Student: Here is the starting design, a helical minibinder against an NlpC/P60 domain-containing protein from Verrucomicrobiota.

Target: MLRNGIAYAPANAPDGVKHAIWAVNSIRNRPYVWGGGHGSFHDYGYDCSGTVSFALHYAGMLEQPLPSSDFLRYGERGRGRWVTIYSRNGHVFAMIAGLRLDTTDLRYGSDVGPRWHVDGRDAWSFQARHPAGL

Binder: GDDDVSDDEMKNLSPKAQKKVVEKVVKKVGTKETKKRLAYAKKHPKMYGELFEHLLNSKDKKIRKAARKEARKAVREARRQ

Co-folded model of the target and the binder:
């Protein structure tokens, strides 16, 4: 569920998913910064891959930030039960517990920073991967 | 025309083509900030794709227009091969 930009995990979600959701809530209002989140997971702004890396780190599923192109080989092929990473060479976003985590807003444009969205996105140009077990 | 090339086609350009577009755009119309980002991407080549998309969506109108023009040229070139 999403209320006022804050995501609420389903009660039956795995602990890693709950941790990721609450961690991302803490950065939900941060600006987009190209290269943000790559020098440290704790930054004041994030780009697309820094945002997804942040979420996966707090899920316990990533130790170091990755660029979008490295997500093309991340984890296991296809959609996950709880977490799916959609990536291409220039952009990456995630579906986490039914919500889209993306720095693109379909109404307000690209590069808005890490935000939760209830709407879906056309994934034609993206490859799907998921963390093992999620 | 320029309306015959979709955003998806531009964003699906090969990594090599995206790199070439980035370098051309920054050379022609780059700011101090975009030149700094290009210097970073040269040291971290996996970031070229993200810089490419960032230039396509730049809030700087001159950069955005140049990036989209060069990307459309690259798509048309790719179609001819």
């Amino acid at each position: 569920m999403l209320r006022n930009g804050i995501a609420y995990a389903p009660a039956n979600a795995p602990d890693g998913v709950k941790h990721a959701i609450w961690a991302v809530n803490s950065i939900r209002n941060r600006p987009y910064v190209w290269g943000g989140g790559h020098g440290s997971f704790h930054d004041y702004g994030y780009d697309c891959s820094g945002t997804v890396s942040f979420a996966l780190h707090y899920a316990g599923m990533l130790e170091q930030p990755l660029p979008s192109s490295d997500f093309l080989r991340y984890g296991e092929r296809g959609r996950g039960r709880w977490v799916t990473i959609y990536s291409r060479n220039g952009h990456v976003f995630a579906m986490i517990a039914g919500l889209r985590l993306d720095t693109t807003d379909l109404r307000y444009g690209s590069d808005v920073g890490p935000r939760w969205h209830v709407d879906g996105r056309d994934a034609w140009s993206f490859q799907a991967r998921h963390p093992a077990g999620l | 025309g320029d309306d015959d090339v979709s955003d998806d086609e531009m964003k699906n350009l090969s990594p090599k083509a995206q790199k070439k577009v980035v370098e051309k755009v920054v050379k022609k119309v780059g700011t101090k900030e975009t030149k700094k980002r290009l210097a970073y991407a040269k040291k971290h080549p996996k970031m070229y794709g993200e810089l490419f998309e960032h230039l396509l969506n730049s809030k700087d109108k001159k950069i955005r227009k140049a990036a989209r023009k060069e990307a459309r040229k690259a798509v048309r070139e790719a179609r001819r091969q």

How does it sit?

Tutor: All structures and outcomes here come from computation rather than measurement. The binder's fourth helix makes most of the contacts: E50 hydrogen-bonds to target S49 and S68, while K46 and E53 form salt bridges with target D70 and R88. Binder side chains from the third and fourth helices gather around W34, a tryptophan on a target loop. The first two helices reach target R88 and N89.

Student: What happens with Y40F/H54Y in the binder?

Tutor: Both original residues rest against target W34, and H54 also touches Y32 and hydrogen-bonds to D111. The variant ranks far worse, with no reliable pose. Losing that hydrogen bond or the hydroxyl of Y40 might matter, but the two changes can't be separated.

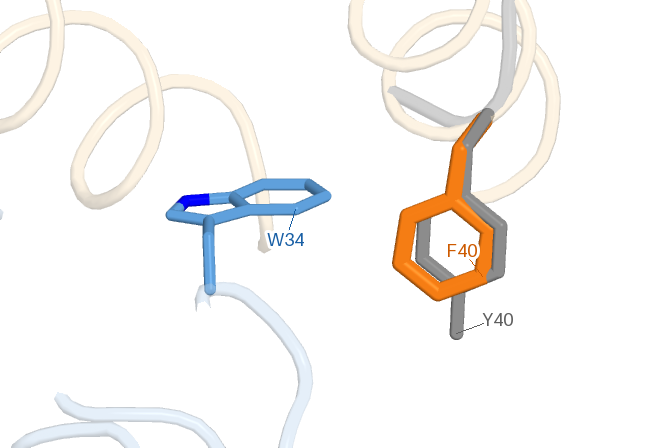
Y40F near target W34, with the variant overlaid on the earlier pose, the old side chain gray, the new one orange and target residues blue. Each close-up shows one of several predicted models, with close polar atoms joined by dashes; a bond that most other predictions lack is treated as absent in the text.

Student: And M47Q/E53D, both in the fourth helix?

Tutor: M47 lies against target W34 and P67, and E53 pairs with target R88 beside G90. This also ranks far worse, and its placement is uncertain. Glutamine may be too polar for that patch, or aspartate too short for the salt bridge.

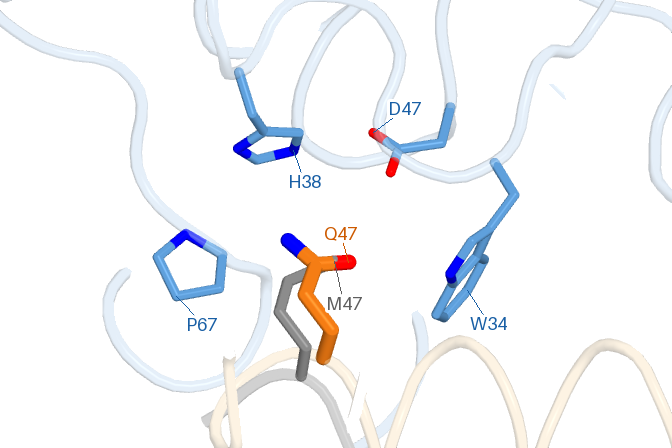
M47Q with target W34, H38, D47 and P67.

Student: How about N12Q/Y40H?

Tutor: N12, in the first helix, only grazes target S125, while Y40 leans on target W34. The variant ranks better, so both changes are carried forward. Q12 and binder D8 now pack against S125. H40 hardly reaches W34, which gains contact with binder E50 and loses it with H54. Glutamine's extra reach may help, though either change could be responsible.

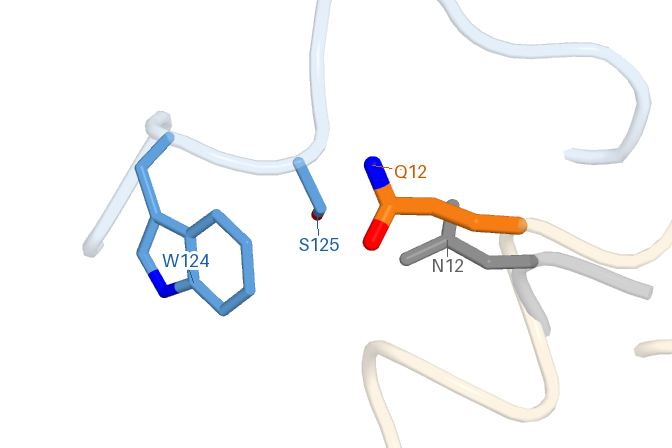
N12Q beside target W124 and S125.

Student: Building on that, what does Q12E/R37M do?

Tutor: Q12 touches target S125, and R37, in the third helix, lies against target W34. The ranking is about the same, so neither change is kept. E12 shifts to target W124, and M37 still meets W34, suggesting that this contact doesn't need a positive charge.

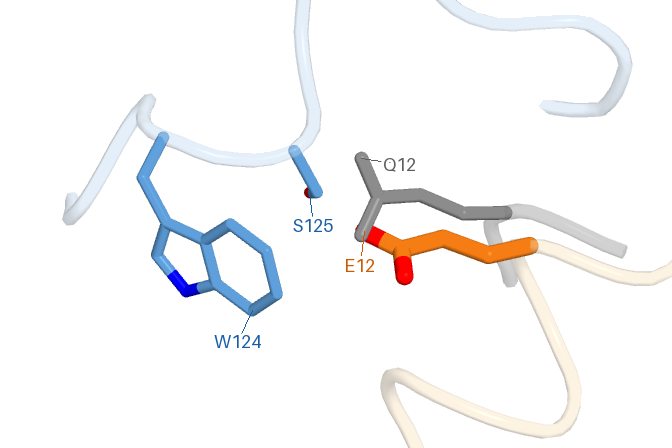
Q12E near target W124 and S125.

Student: What about E50F/E53D?

Tutor: E50 sits among target W34, C48 and G90, hydrogen-bonding to S49 and to both the side chain and backbone of S68. E53 bridges to target R88. The result ranks far worse, without a dependable pose. Phenylalanine cannot make those hydrogen bonds, a plausible cause, although shortening E53 may contribute.

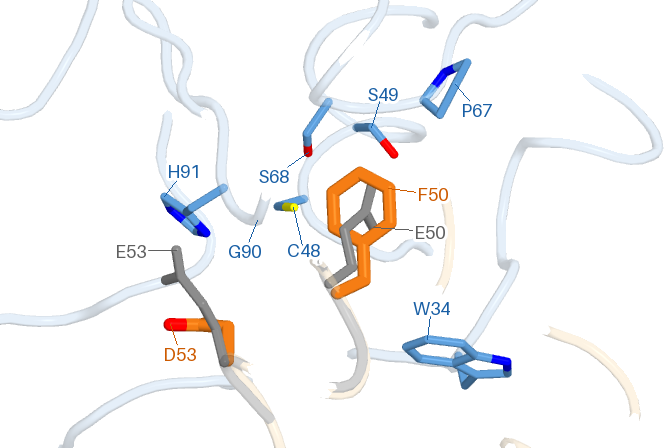
E50F/E53D overlaid on the earlier pose, with target W34, C48, S49, S68, G90 and H91.

Student: How does D8S/R37K fare?

Tutor: In the best design so far, D8 forms a salt bridge with target R88 and hydrogen-bonds to W124 and S125, while R37 touches target W34. This one ranks about level and isn't kept. S8 retains only packing on W124, and K37 stays on W34. Small packing gains by binder H40, M47 and H54 may offset the lost bonds.

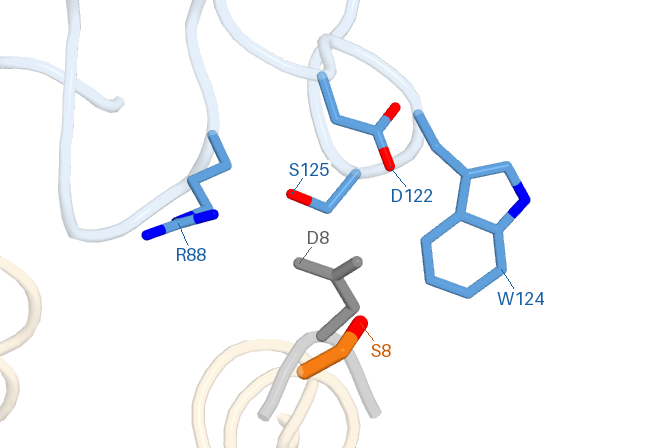
D8S with target R88, D122, W124 and S125.

Student: What if we take R37Q/E50A?

Tutor: R37 rests on target W34, and E50 holds the target serines S49 and S68. It ranks far worse, and no convincing pose emerges. Since position 37 has tolerated other side chains, I suspect the alanine, which gives up the glutamate's hydrogen bonds.

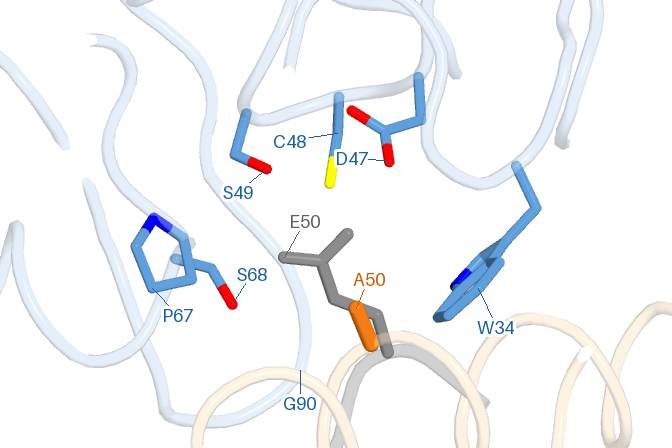
E50A with target D47, C48, S49, S68 and G90.

Student: And K11F/K46R?

Tutor: K11 lies against target R88, positive beside positive. K46 packs on target P67 and pairs with D70, close to the positive R73. The pair ranks far worse. Yet F11 still packs on R88, and R46 keeps both the P67 contact and the salt bridge, so the contacts don't explain the drop.

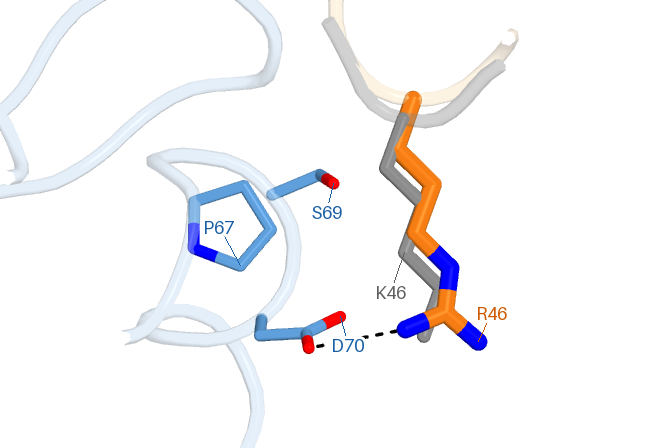
K46R beside target P67, S69 and D70.

Student: Where does Q12L/E53H land?

Tutor: Q12 touches target S125, and E53 supplies a negative partner for target R88. It ranks far worse than the best design so far. L12 packs on target W124 and S125, while H53 meets target G90 and H91 and hydrogen-bonds to D111. The salt bridge is gone, and these new contacts probably don't make up for it.

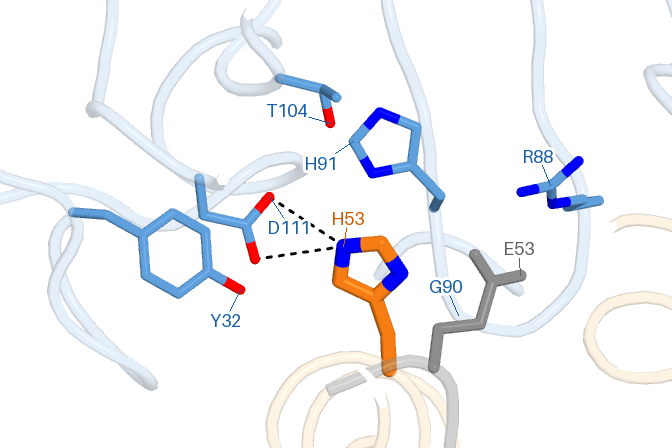
E53H among target R88, G90, H91 and D111.

Student: What comes of G49S/E53D?

Tutor: Binder G49 just brushes target N89 and G90, next to where E53 meets target R88. The variant ranks far worse and has no trustworthy pose. Serine might crowd that loop. E53D is common to several such results, which makes its shorter reach suspect, but it has always had a companion change.

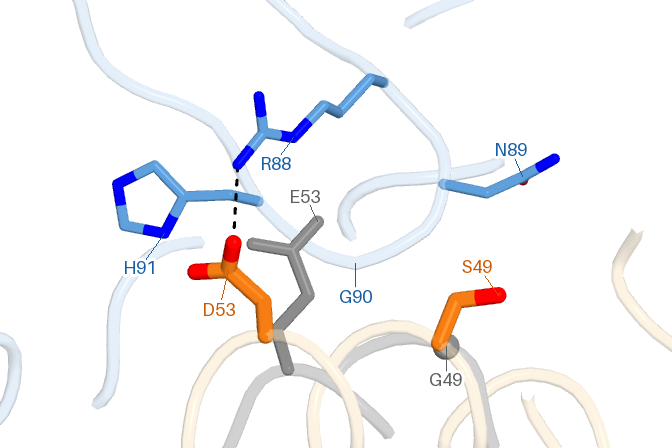
G49S/E53D by target R88, N89, G90 and H91.

Student: And H54Y/N57L, farther along that helix?

Tutor: H54 hydrogen-bonds to target D111, and N57 touches target S110. Together the changes rank far worse, leaving the placement unclear. Two more hydrophobic side chains may suit this polar loop poorly, though I can't assign the loss to either.

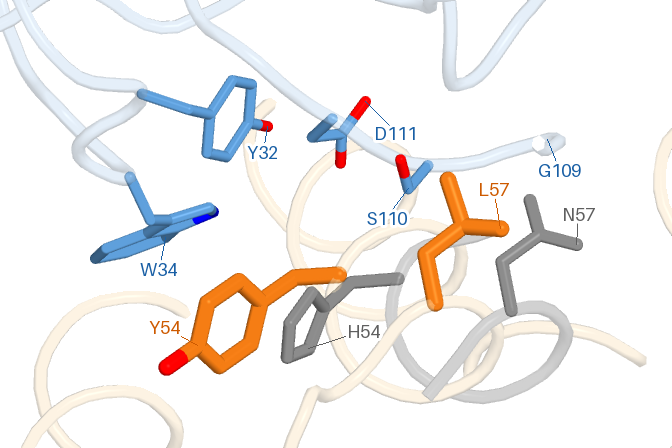
H54Y/N57L with target Y32, W34, S110 and D111.

Student: What do the predictions say about K11Y/R37Q?

Tutor: K11 sits against the like-charged target R88, and R37 against target W34. This variant ranks better and becomes the best design so far. Y11 packs on R88, while Q37 keeps the W34 contact, joined by binder H40 and A41. Binder M47 also reaches target H38. An aromatic ring can lie favorably against arginine without lysine's repulsion, which may help. Phenylalanine offered that too, so the earlier drop may reflect K46R or the missing hydroxyl. R37Q could also share the credit here.

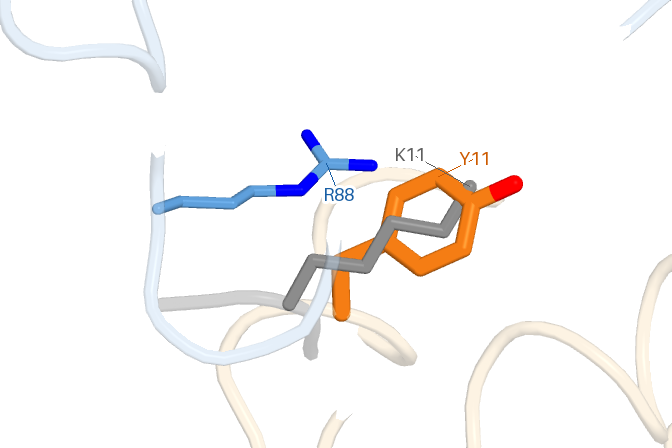
K11Y against target R88.

Student: From there, what about M47L/K59T?

Tutor: M47 spans target W34, H38 and P67, and K59, in a binder loop, touches target V112. The outcome is a design that ranks worse. L47 retains only W34, and T59 merely skims target S110 and D111. Binder A41 and K46 lose packing too. Methionine's longer, flexible chain probably covers this patch better, though both positions give up contact.

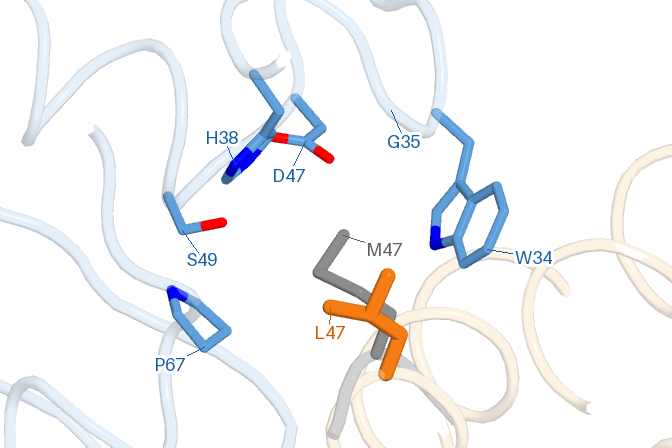
M47L with target W34, H38, D47 and P67.

Student: How does E50L/L51I turn out?

Tutor: E50 bonds to target S49 and S68, and L51 packs against target W34. It ranks far worse, with no credible pose. Leucine is close to glutamate in size but cannot accept hydrogen bonds, so filling the space seems insufficient. Isoleucine's branching near the backbone may also suit the helix less well.

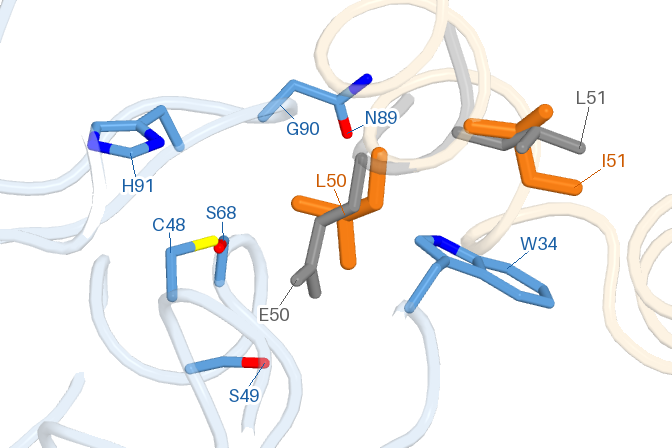
E50L/L51I overlaid on the earlier pose, with target W34, C48, S49, S68 and G90.

Student: And A41L/K59Q?

Tutor: A41 touches target W34, and K59 target V112. The ranking is essentially unchanged, and neither change is adopted. L41 stays on W34, Q59 meets target D111 as well as V112, and binder M47 loses target P67. There seems to be room for leucine at 41, with no evident benefit.

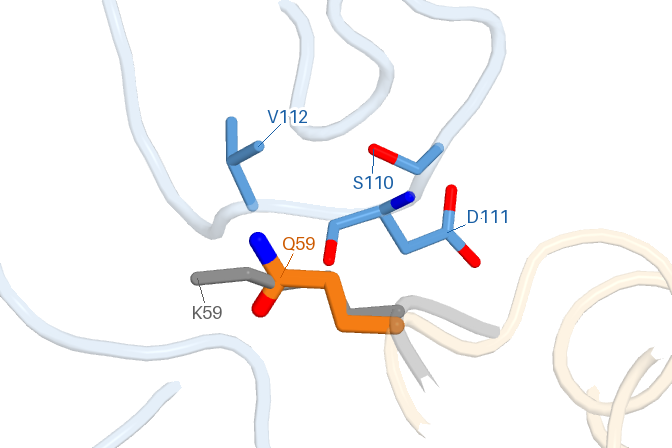
K59Q near target S110, D111 and V112.

Student: What does D8E/H40Q bring?

Tutor: At this point D8 packs on and hydrogen-bonds to target W124, while H40 touches target W34. The variant ranks better, and both changes stay. E8 still packs on W124, but now forms a salt bridge with target R88 and a hydrogen bond to S125. Q40 remains on W34. Glutamate's extra length plausibly helps it span those partners, though its effect isn't isolated.

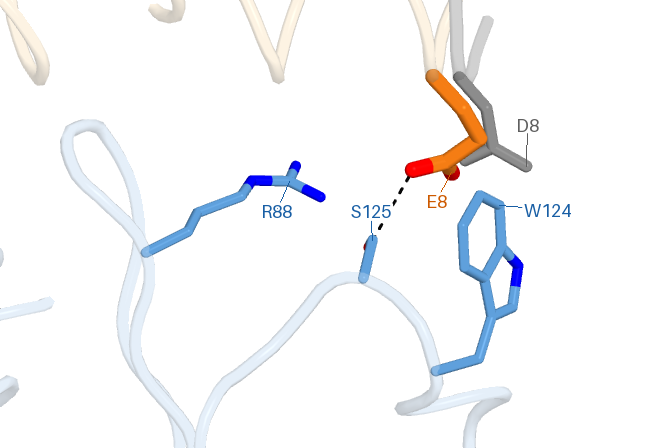
D8E with target R88, W124 and S125.

Student: With those in place, how about Q12M/H54Y?

Tutor: Q12 is now only in faint contact with target R88 and S125. H54 packs on target Y32 and W34 and bonds to D111. The variant ranks about the same and is set aside. M12 packs on S125, and Y54 keeps both aromatic neighbors without the D111 bond. So that bond appears dispensable here, and the earlier losses with H54Y may reflect its companion changes or the different surrounding sequence.

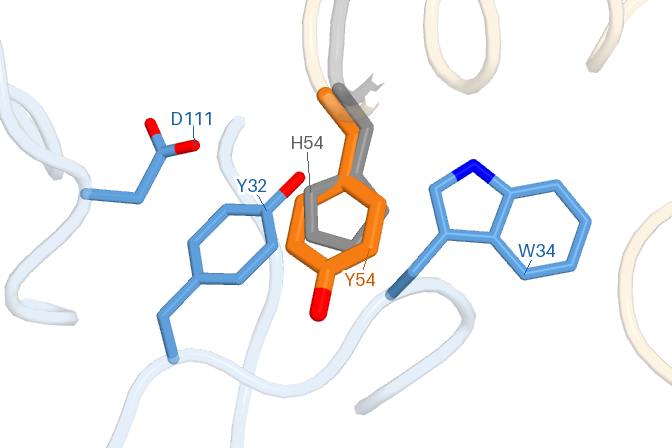
H54Y with target Y32, W34 and D111.

Student: What happens with E50M/E53R?

Tutor: These glutamates hold the target's S49 and S68 and its R88, respectively. Replacing them gives a variant that ranks far worse and lacks a reliable pose. Methionine is a poor hydrogen-bond acceptor, and arginine would bring positive charge toward R88. Either could account for it.

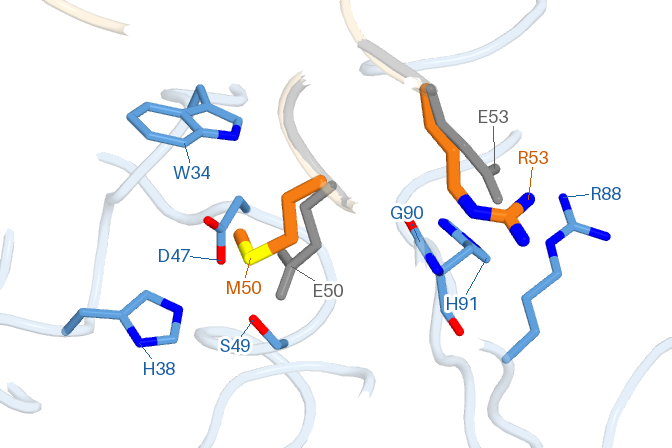
E50M/E53R overlaid on the earlier pose, with target D47, S49, R88, G90 and H91.

Student: And P15S/L51N?

Tutor: P15, in the second helix, rests on target N89, and L51 on target W34. This ranks far worse. S15 gains a hydrogen bond to N89, and N51 still touches W34, as binder L55 now does, but binder Q40 and M47 lose contact with that ring. A polar residue at 51 may disrupt the packing around the tryptophan, although losing the proline could matter too.

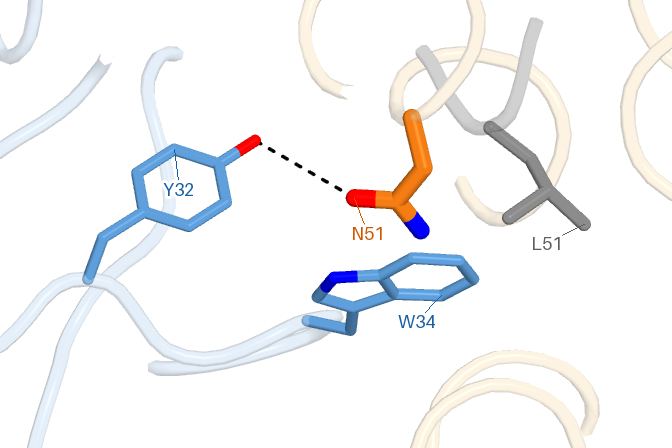
L51N beside target Y32 and W34.

Student: Which design is best overall?

Tutor: The one carrying D8E/K11Y/N12Q/R37Q/Y40Q relative to the start. It ranks far better than the starting design, and its interface is predicted with confidence.

Final sequence: GDDDVSDEEMYQLSPKAQKKVVEKVVKKVGTKETKKQLAQAKKHPKMYGELFEHLLNSKDKKIRKAARKEARKAVREARRQ

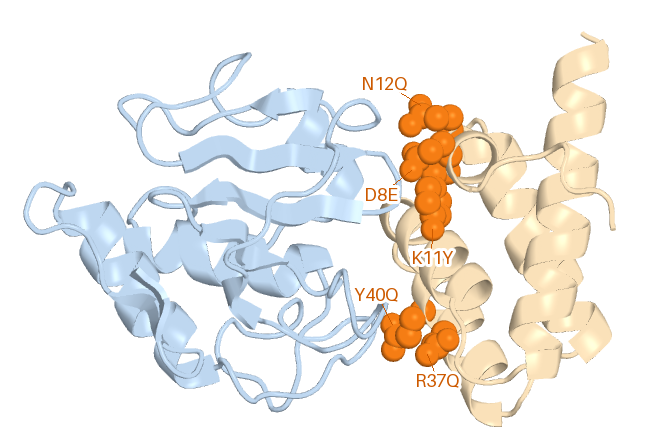
The final complex, with the target pale blue, the binder pale orange and side chains that differ from the start as orange spheres.

Student: So what does this target want from a binder?

Tutor: The predictions favor preserving the fourth helix's contacts and tuning those around it, bearing in mind that changes always came in pairs. Binder position 50 appears to need glutamate to hydrogen-bond with target S49 and S68, and position 53 glutamate to pair with R88. That target arginine also suits an aromatic neighbor, tyrosine at binder 11, and another glutamate at binder 8, which reaches target W124 and S125 as well.

Around target W34, the predictions favor hydrophobic M47 and L51, flanked by glutamines at binder 37 and 40. Binder K46 supplies the positive partner for target D70. Binder positions 12, 37 and 41 look more forgiving, and 54 accepts histidine or, in the final setting, tyrosine.

They argue against hydrophobic replacements at 50, a shorter or non-acidic side chain at 53, and polar residues at 47 or 51. An added hydrogen bond elsewhere does not seem to compensate for disturbing those central contacts.